Engineer: The target is Stress response regulator protein 1 from Aspergillus: MHILIVAHSEIDRHLLRKMCERLGCTVSTVDHGPRALDFLSNPCQRPDLILIDVVDPIMSGPQVTHILRTQPPFTTDAKLQNTPIIGLLEWPGTRGLSEDQRFGFSDFISKPARISHLRSQLRFWARKEIIPPAGLHGQPDILMRLRRGHRGPRSRI

The starting nanobody, numbered sequentially, is: QVQLVESGGGLVQAGGSLRLSCVVSGSISSLYLMGWYRQAPGKQRELVAAIFSDGFTYYVDSVKGRFTISKDNAKKTVYLQMNSLKPEDTADYFCNLVDLFRDLPPVWGQGTQVTVSS

Backbone model:
């Protein structure tokens, strides 16, 4: 499972990389939104999950996510459109995000992220590939829970 | 239960040196982050330096080249060597532990005062 980490803090990039690697993931890191967009503009670079800082002085996580979900050429890539995007929230002092700021995110983790929090997200989103082939009747509810913007195990907060 | 006890603070002249110690009591997992934070009067607590369980270190720009964070696993102690101290380094210094493996709240020490006179 390949994870893209978008975080401005060197320490956050190091911690998230080590925790993801301990969970058996391969990891790519970038230090801001424009580099994340450059990385994802290459069709050979298709992570299975994206972890991204919500707050970033260069380009916020919501801005990056909005671009990925709404702008060509990203919108024509079905794998990328179905790639889970998990926002990393500052702790403490995190104010509630507006509906516009939550757009396109699959779920959120409050910092400091723990290995248990990452494991939970990885297990939940990895299960979307276990869904039976197309043609299974009644499947819309499962697909809606697993689609881009569907709430993950922690979205009810 | 994990507890942190800081020591080594005091009054020192500008250009001087101090070494802070943070002794950890209790069980620590193999995956953790420890750091030194400081808080000047009327300001928010800010990160100064951090050390990850694998030895990776991080420093804020204002202390790079002057401060060194290190650890002694046998003594369960994290140090902050502070050289070339400036009056703006005057603050309460706090040790912090985050267990990244176990889902436990962050642990803070009670702090140690550092005062740098001009």

Analyst: All structures and effects on binding here are computed, not measured.

Engineer: The first step is L100W, in the binder's CDR3. Leu100 rests against the target's Leu15 and Met19, and its backbone hydrogen-bonds to that of Ile115. Would tryptophan strengthen the grip?

Analyst: No, it is predicted to weaken it, so the starting design remains the incumbent. The variant has no reliable placement on the target. A bulky indole may not fit where leucine does.

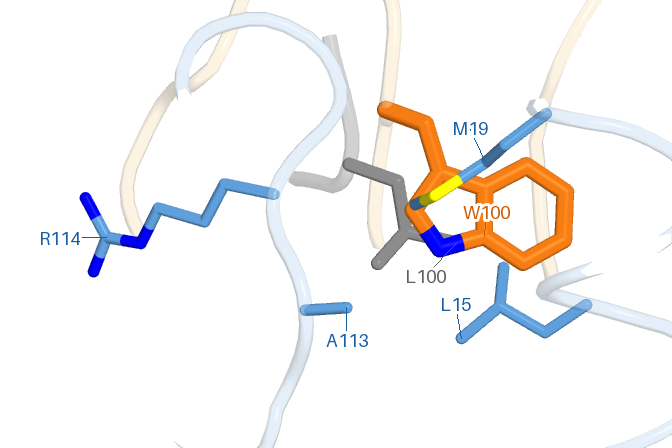
L100W beside the target's Leu15, Met19, Ala113 and Arg114, with the old side chain gray, the new one orange and target residues blue. In every panel, a dashed line is a polar contact in that particular model; the text counts only contacts that most of the models share.

Engineer: Also in CDR3, Phe101 lies against the target's Arg22 and Ile115. Rank F101Y against the incumbent: which binds more strongly?

Analyst: Neither; they look equivalent in the predictions, and Phe101 stays. Tyrosine touches the same residues, and its hydroxyl seems to add nothing useful.

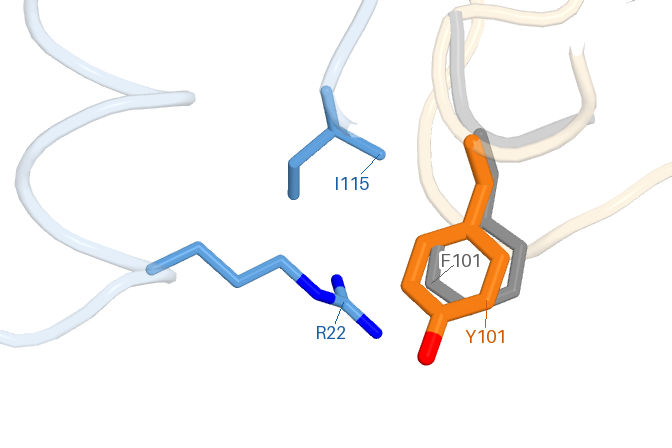
F101Y with the target's Arg22 and Ile115.

Engineer: In CDR1, Leu33 meets the target's Ile11 and Leu15. Does L33I improve binding?

Analyst: No, it is a predicted regression, with no dependable pose. Isoleucine is just as hydrophobic but branches closer to the backbone, which may crowd its neighbours or spoil the fit against the helix.

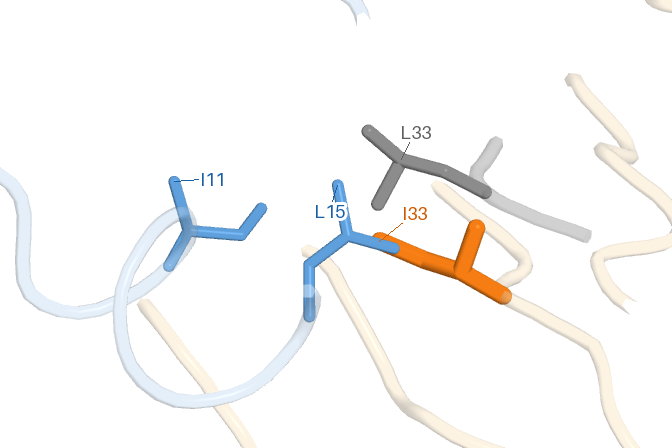
L33I with the target's Ile11 and Leu15.

Engineer: Back to Leu100, on the target's Leu15 and Met19. Does L100M show enhanced affinity over the incumbent?

Analyst: No, computed affinity is diminished, and the pose is uncertain. Methionine is slim and flexible where tryptophan is bulky, yet both lose. That suggests this spot favors leucine's compact, branched shape.

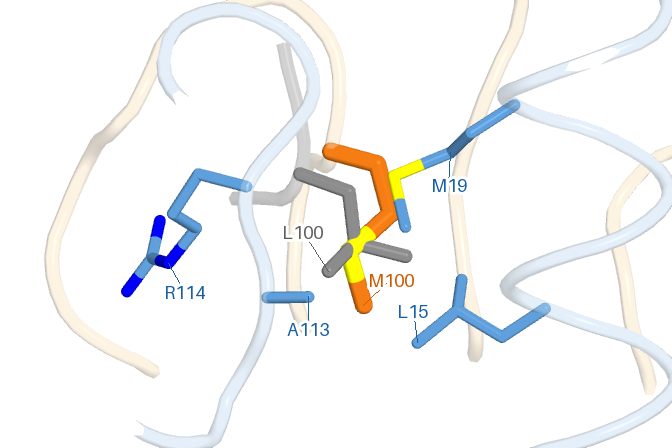
L100M with the target's Leu15, Met19, Ala113 and Arg114.

Engineer: F101W puts a larger ring where Phe101 touches the target's Arg22 and Ile115. If built, would it beat the incumbent?

Analyst: Probably not; it is expected to fall short. No trustworthy complex emerges. Since tyrosine is tolerated, the fused rings may simply take up too much room.

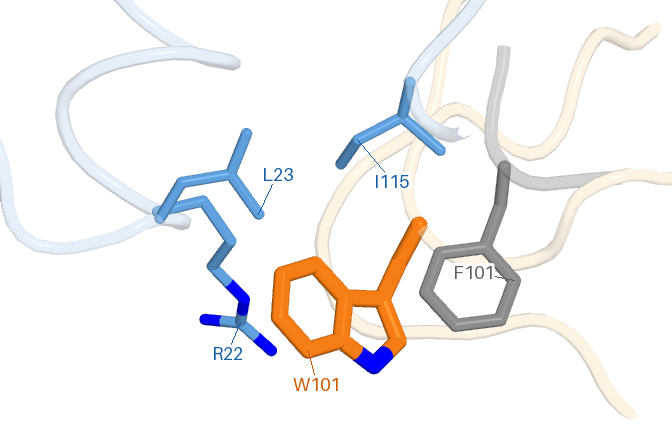
F101W with the target's Arg22, Leu23 and Ile115.

Engineer: Ala50, in CDR2, only grazes the target's Ile11. Would A50V tighten the grip?

Analyst: No, the modelled grip is weaker, with no settled pose, so we keep alanine. A light contact need not mean spare room, and valine's extra methyl groups may crowd Ile11 or the nanobody itself.

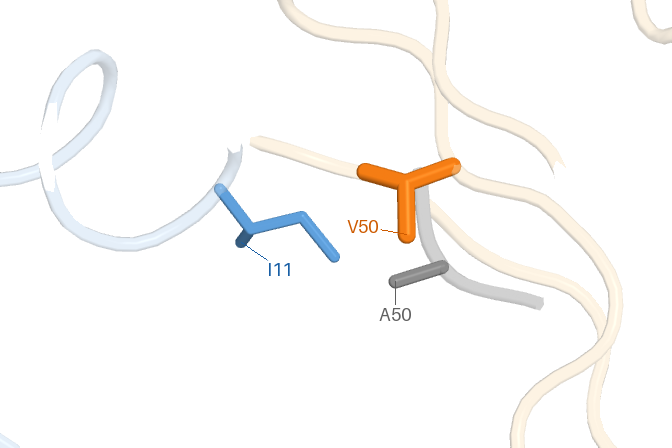
A50V with the target's Ile11.

Engineer: Ser30, in CDR1, hydrogen-bonds to the target's Arg22. Which ranks higher, S30D or the incumbent?

Analyst: The variant appears stronger in the predictions and becomes the incumbent. Asp30 forms a salt bridge with Arg22, and pairing opposite charges probably explains much of the gain. The binder's Asp54 also gains contact and a salt bridge with Lys18, and its Asp103 a hydrogen bond to Ser116. Meanwhile, the binder's Leu31, Leu33 and Phe52 lose touch with Ile115, Ile11 and Lys18, respectively.

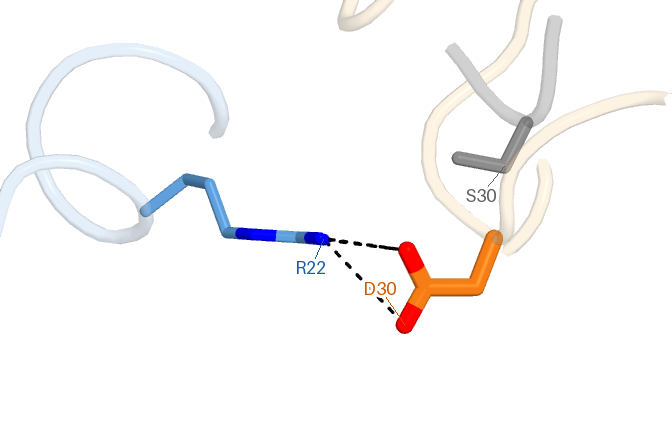
S30D with the target's Arg22.

Engineer: In CDR2, Phe56 sits against the target's Glu10 and His14. Is F56L an improvement?

Analyst: No, binding is predicted to regress, and the variant cannot be placed with confidence. Leucine keeps the hydrophobic character but lacks the flat aromatic face, which may be what suits His14.

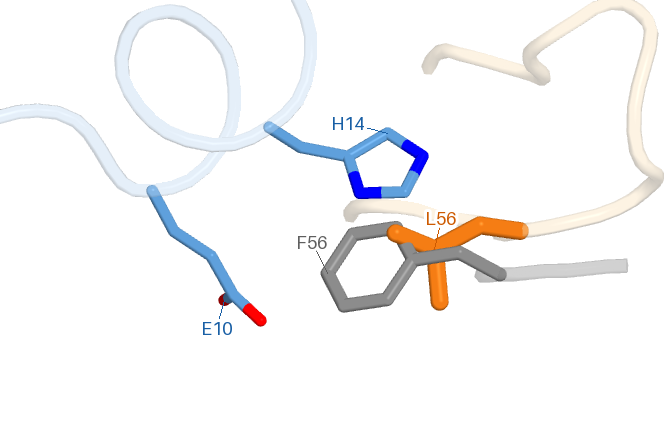
F56L with the target's Glu10 and His14.

Engineer: Asp103, in CDR3, now hydrogen-bonds to the target's Ser116. Does D103P enhance affinity?

Analyst: No, predicted affinity is comparable, and Asp103 stays. Proline loses that bond and just brushes Arg114. The binder's Leu31 regains Ile115 and its Leu33 regains Ile11 and Leu15, while Asp54 fits less closely against Lys18. These shifts may cancel out.

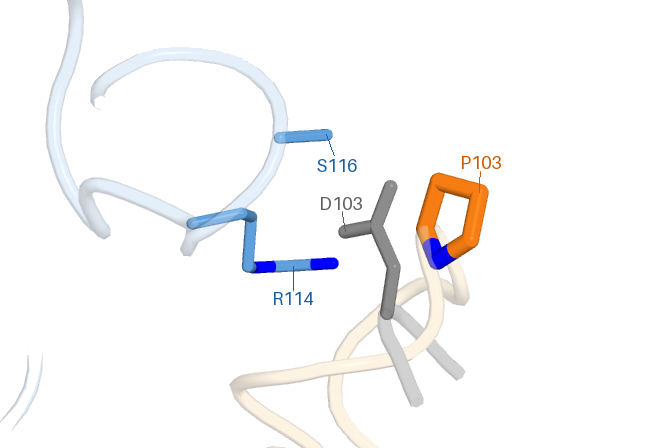
D103P with the target's Arg114 and Ser116.

Engineer: Next door, Leu104 makes a backbone hydrogen bond with the target's Arg114. Assuming L104Q were built, would it win?

Analyst: Probably not; they are expected to be even, so leucine remains. Gln104 keeps the bond, though the binder's Asp54 again loses some contact with Lys18. A bond made through the backbone plausibly depends little on the side chain.

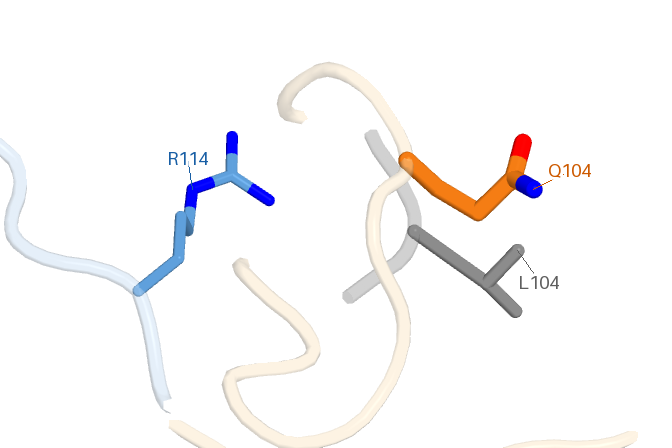
L104Q with the target's Arg114.

Engineer: Tyr58, in CDR2, leans on the target's Glu10 and Ile11. Would Y58N strengthen the hold?

Analyst: Yes, it is predicted to, and this variant is the new incumbent. Asn58 still touches Ile11 and now hydrogen-bonds to Glu10. A small amide may suit that carboxylate better than a large ring does. The binder's Leu31, Leu33 and Phe52 recover the contacts lost with S30D, while Asp54 lets go of Lys18 and Asp103 loses its bond to Ser116, so the gain may not be purely local.

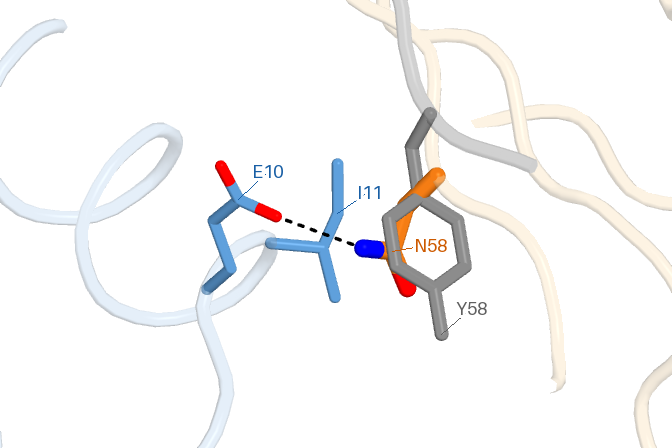
Y58N with the target's Glu10 and Ile11.

Engineer: Phe101 still lies against the target's Arg22 and Ile115. How does F101D rank against the incumbent?

Analyst: The variant looks stronger in the model, so it takes over. Asp101 gives up Ile115 but stays against Arg22 and forms a salt bridge with it, as Asp30 does. With tyrosine neutral and tryptophan worse, charge seems to offer more here than ring size. Elsewhere in the binder, Leu31 trades Ile115 for Lys18, Phe52 trades Lys18 for Ile11, Asp54 returns to Lys18, and Leu33 leaves Ile11.

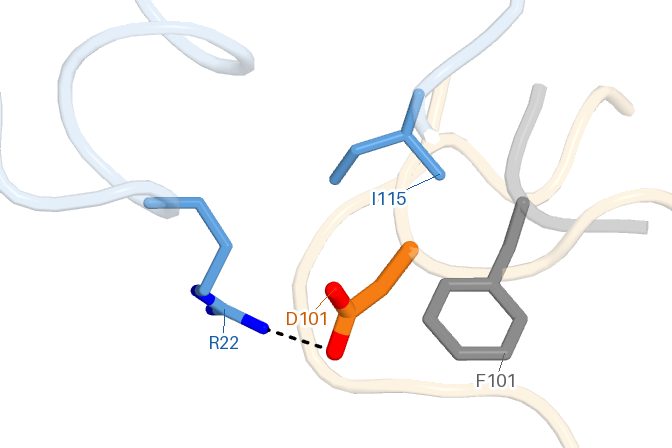
F101D with the target's Arg22 and Ile115.

Engineer: Phe52, in CDR2, covers the target's Ile11, His14 and Leu15. Does F52T represent an improvement?

Analyst: No, modelled binding is neither better nor worse, and Phe52 stays. The smaller threonine reaches the same residues, so the ring seems dispensable. The binder's Leu31, Leu33 and Phe56 pick up Met19, Leu15 and Ile11, respectively. That may offset Asn58 losing its bond to Glu10, along with looser fits of Asp101 on Arg22 and Asp103 on Ser116.

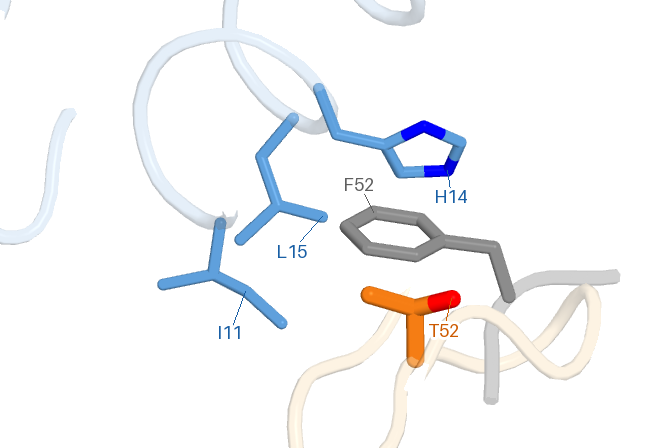
F52T with the target's Ile11, His14 and Leu15.

Engineer: Phe56 remains against the target's Glu10 and His14. Does F56R show enhanced affinity?

Analyst: No, predicted affinity is greatly diminished, and no credible pose emerges. Arginine could in principle pair with Glu10, but both it and leucine lose here, which points to a need for the ring. The target's nearby basic residues might also repel the added charge.

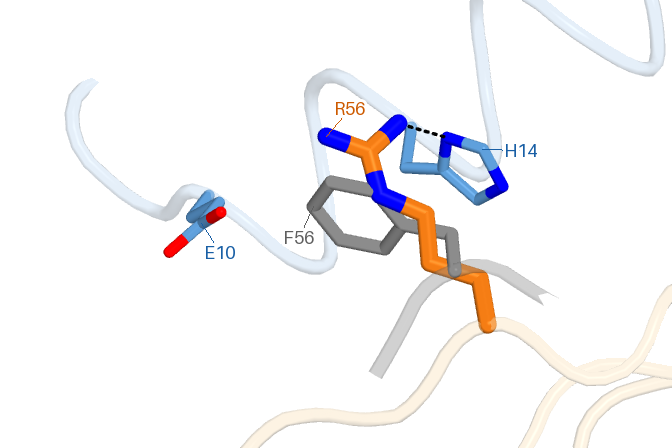
F56R with the target's Glu10 and His14.

Engineer: Val98, in CDR3, starts out touching the target's Pro112 and Arg114, but has no consistent contact in the incumbent. If V98R were built, would it bind better?

Analyst: Most likely, yes, according to the predictions, and it becomes the incumbent. Arg98 hydrogen-bonds to the backbone of Ala113, in a target loop. Its long side chain probably reaches a carbonyl oxygen that valine has no way to engage.

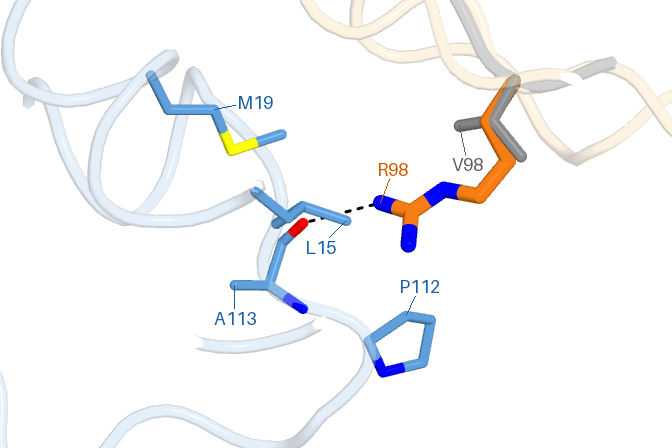
V98R with the target's Leu15, Met19, Pro112 and Ala113.

Engineer: Which design is best overall?

Analyst: The one carrying S30D, Y58N, F101D and V98R. It is predicted to bind far better than the start, with a confidently modelled interface. Its sequence is: QVQLVESGGGLVQAGGSLRLSCVVSGSISDLYLMGWYRQAPGKQRELVAAIFSDGFTNYVDSVKGRFTISKDNAKKTVYLQMNSLKPEDTADYFCNLRDLDRDLPPVWGQGTQVTVSS

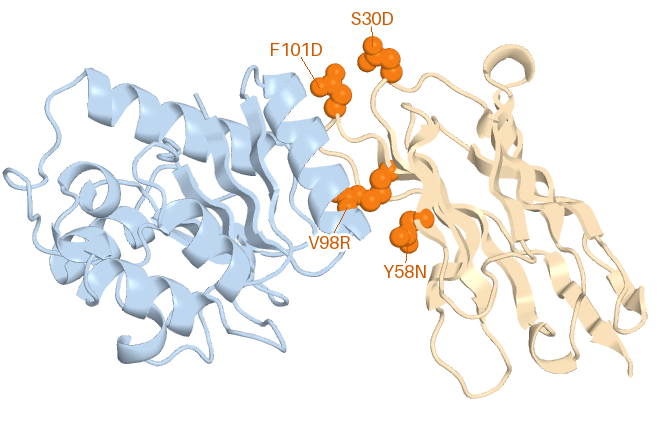
The whole final complex, with the target pale blue, the binder pale orange and the side chains that differ from the start as orange spheres.

Engineer: What does this target want from a binder?

Analyst: The predictions favor acidic side chains facing its basic helix residues: the binder's Asp30 and Asp101 at Arg22, and Asp54 at Lys18 and His14, though position 54 itself is untested. They also favor hydrogen-bond donors of suitable reach, with Asn58 at the target's Glu10 and Arg98 at the Ala113 backbone.

At the hydrophobic contacts, shape seems to matter. The models prefer the binder's Leu100 against Leu15 and Met19, and its aromatic Phe56 against Glu10 and His14. Binder positions 52, 103 and 104 each tolerate a quite different residue, without gain.

The predictions argue against extra bulk at binder positions 50, 100 and 101, against even conservative swaps such as L33I and L100M, and most strongly against arginine at 56.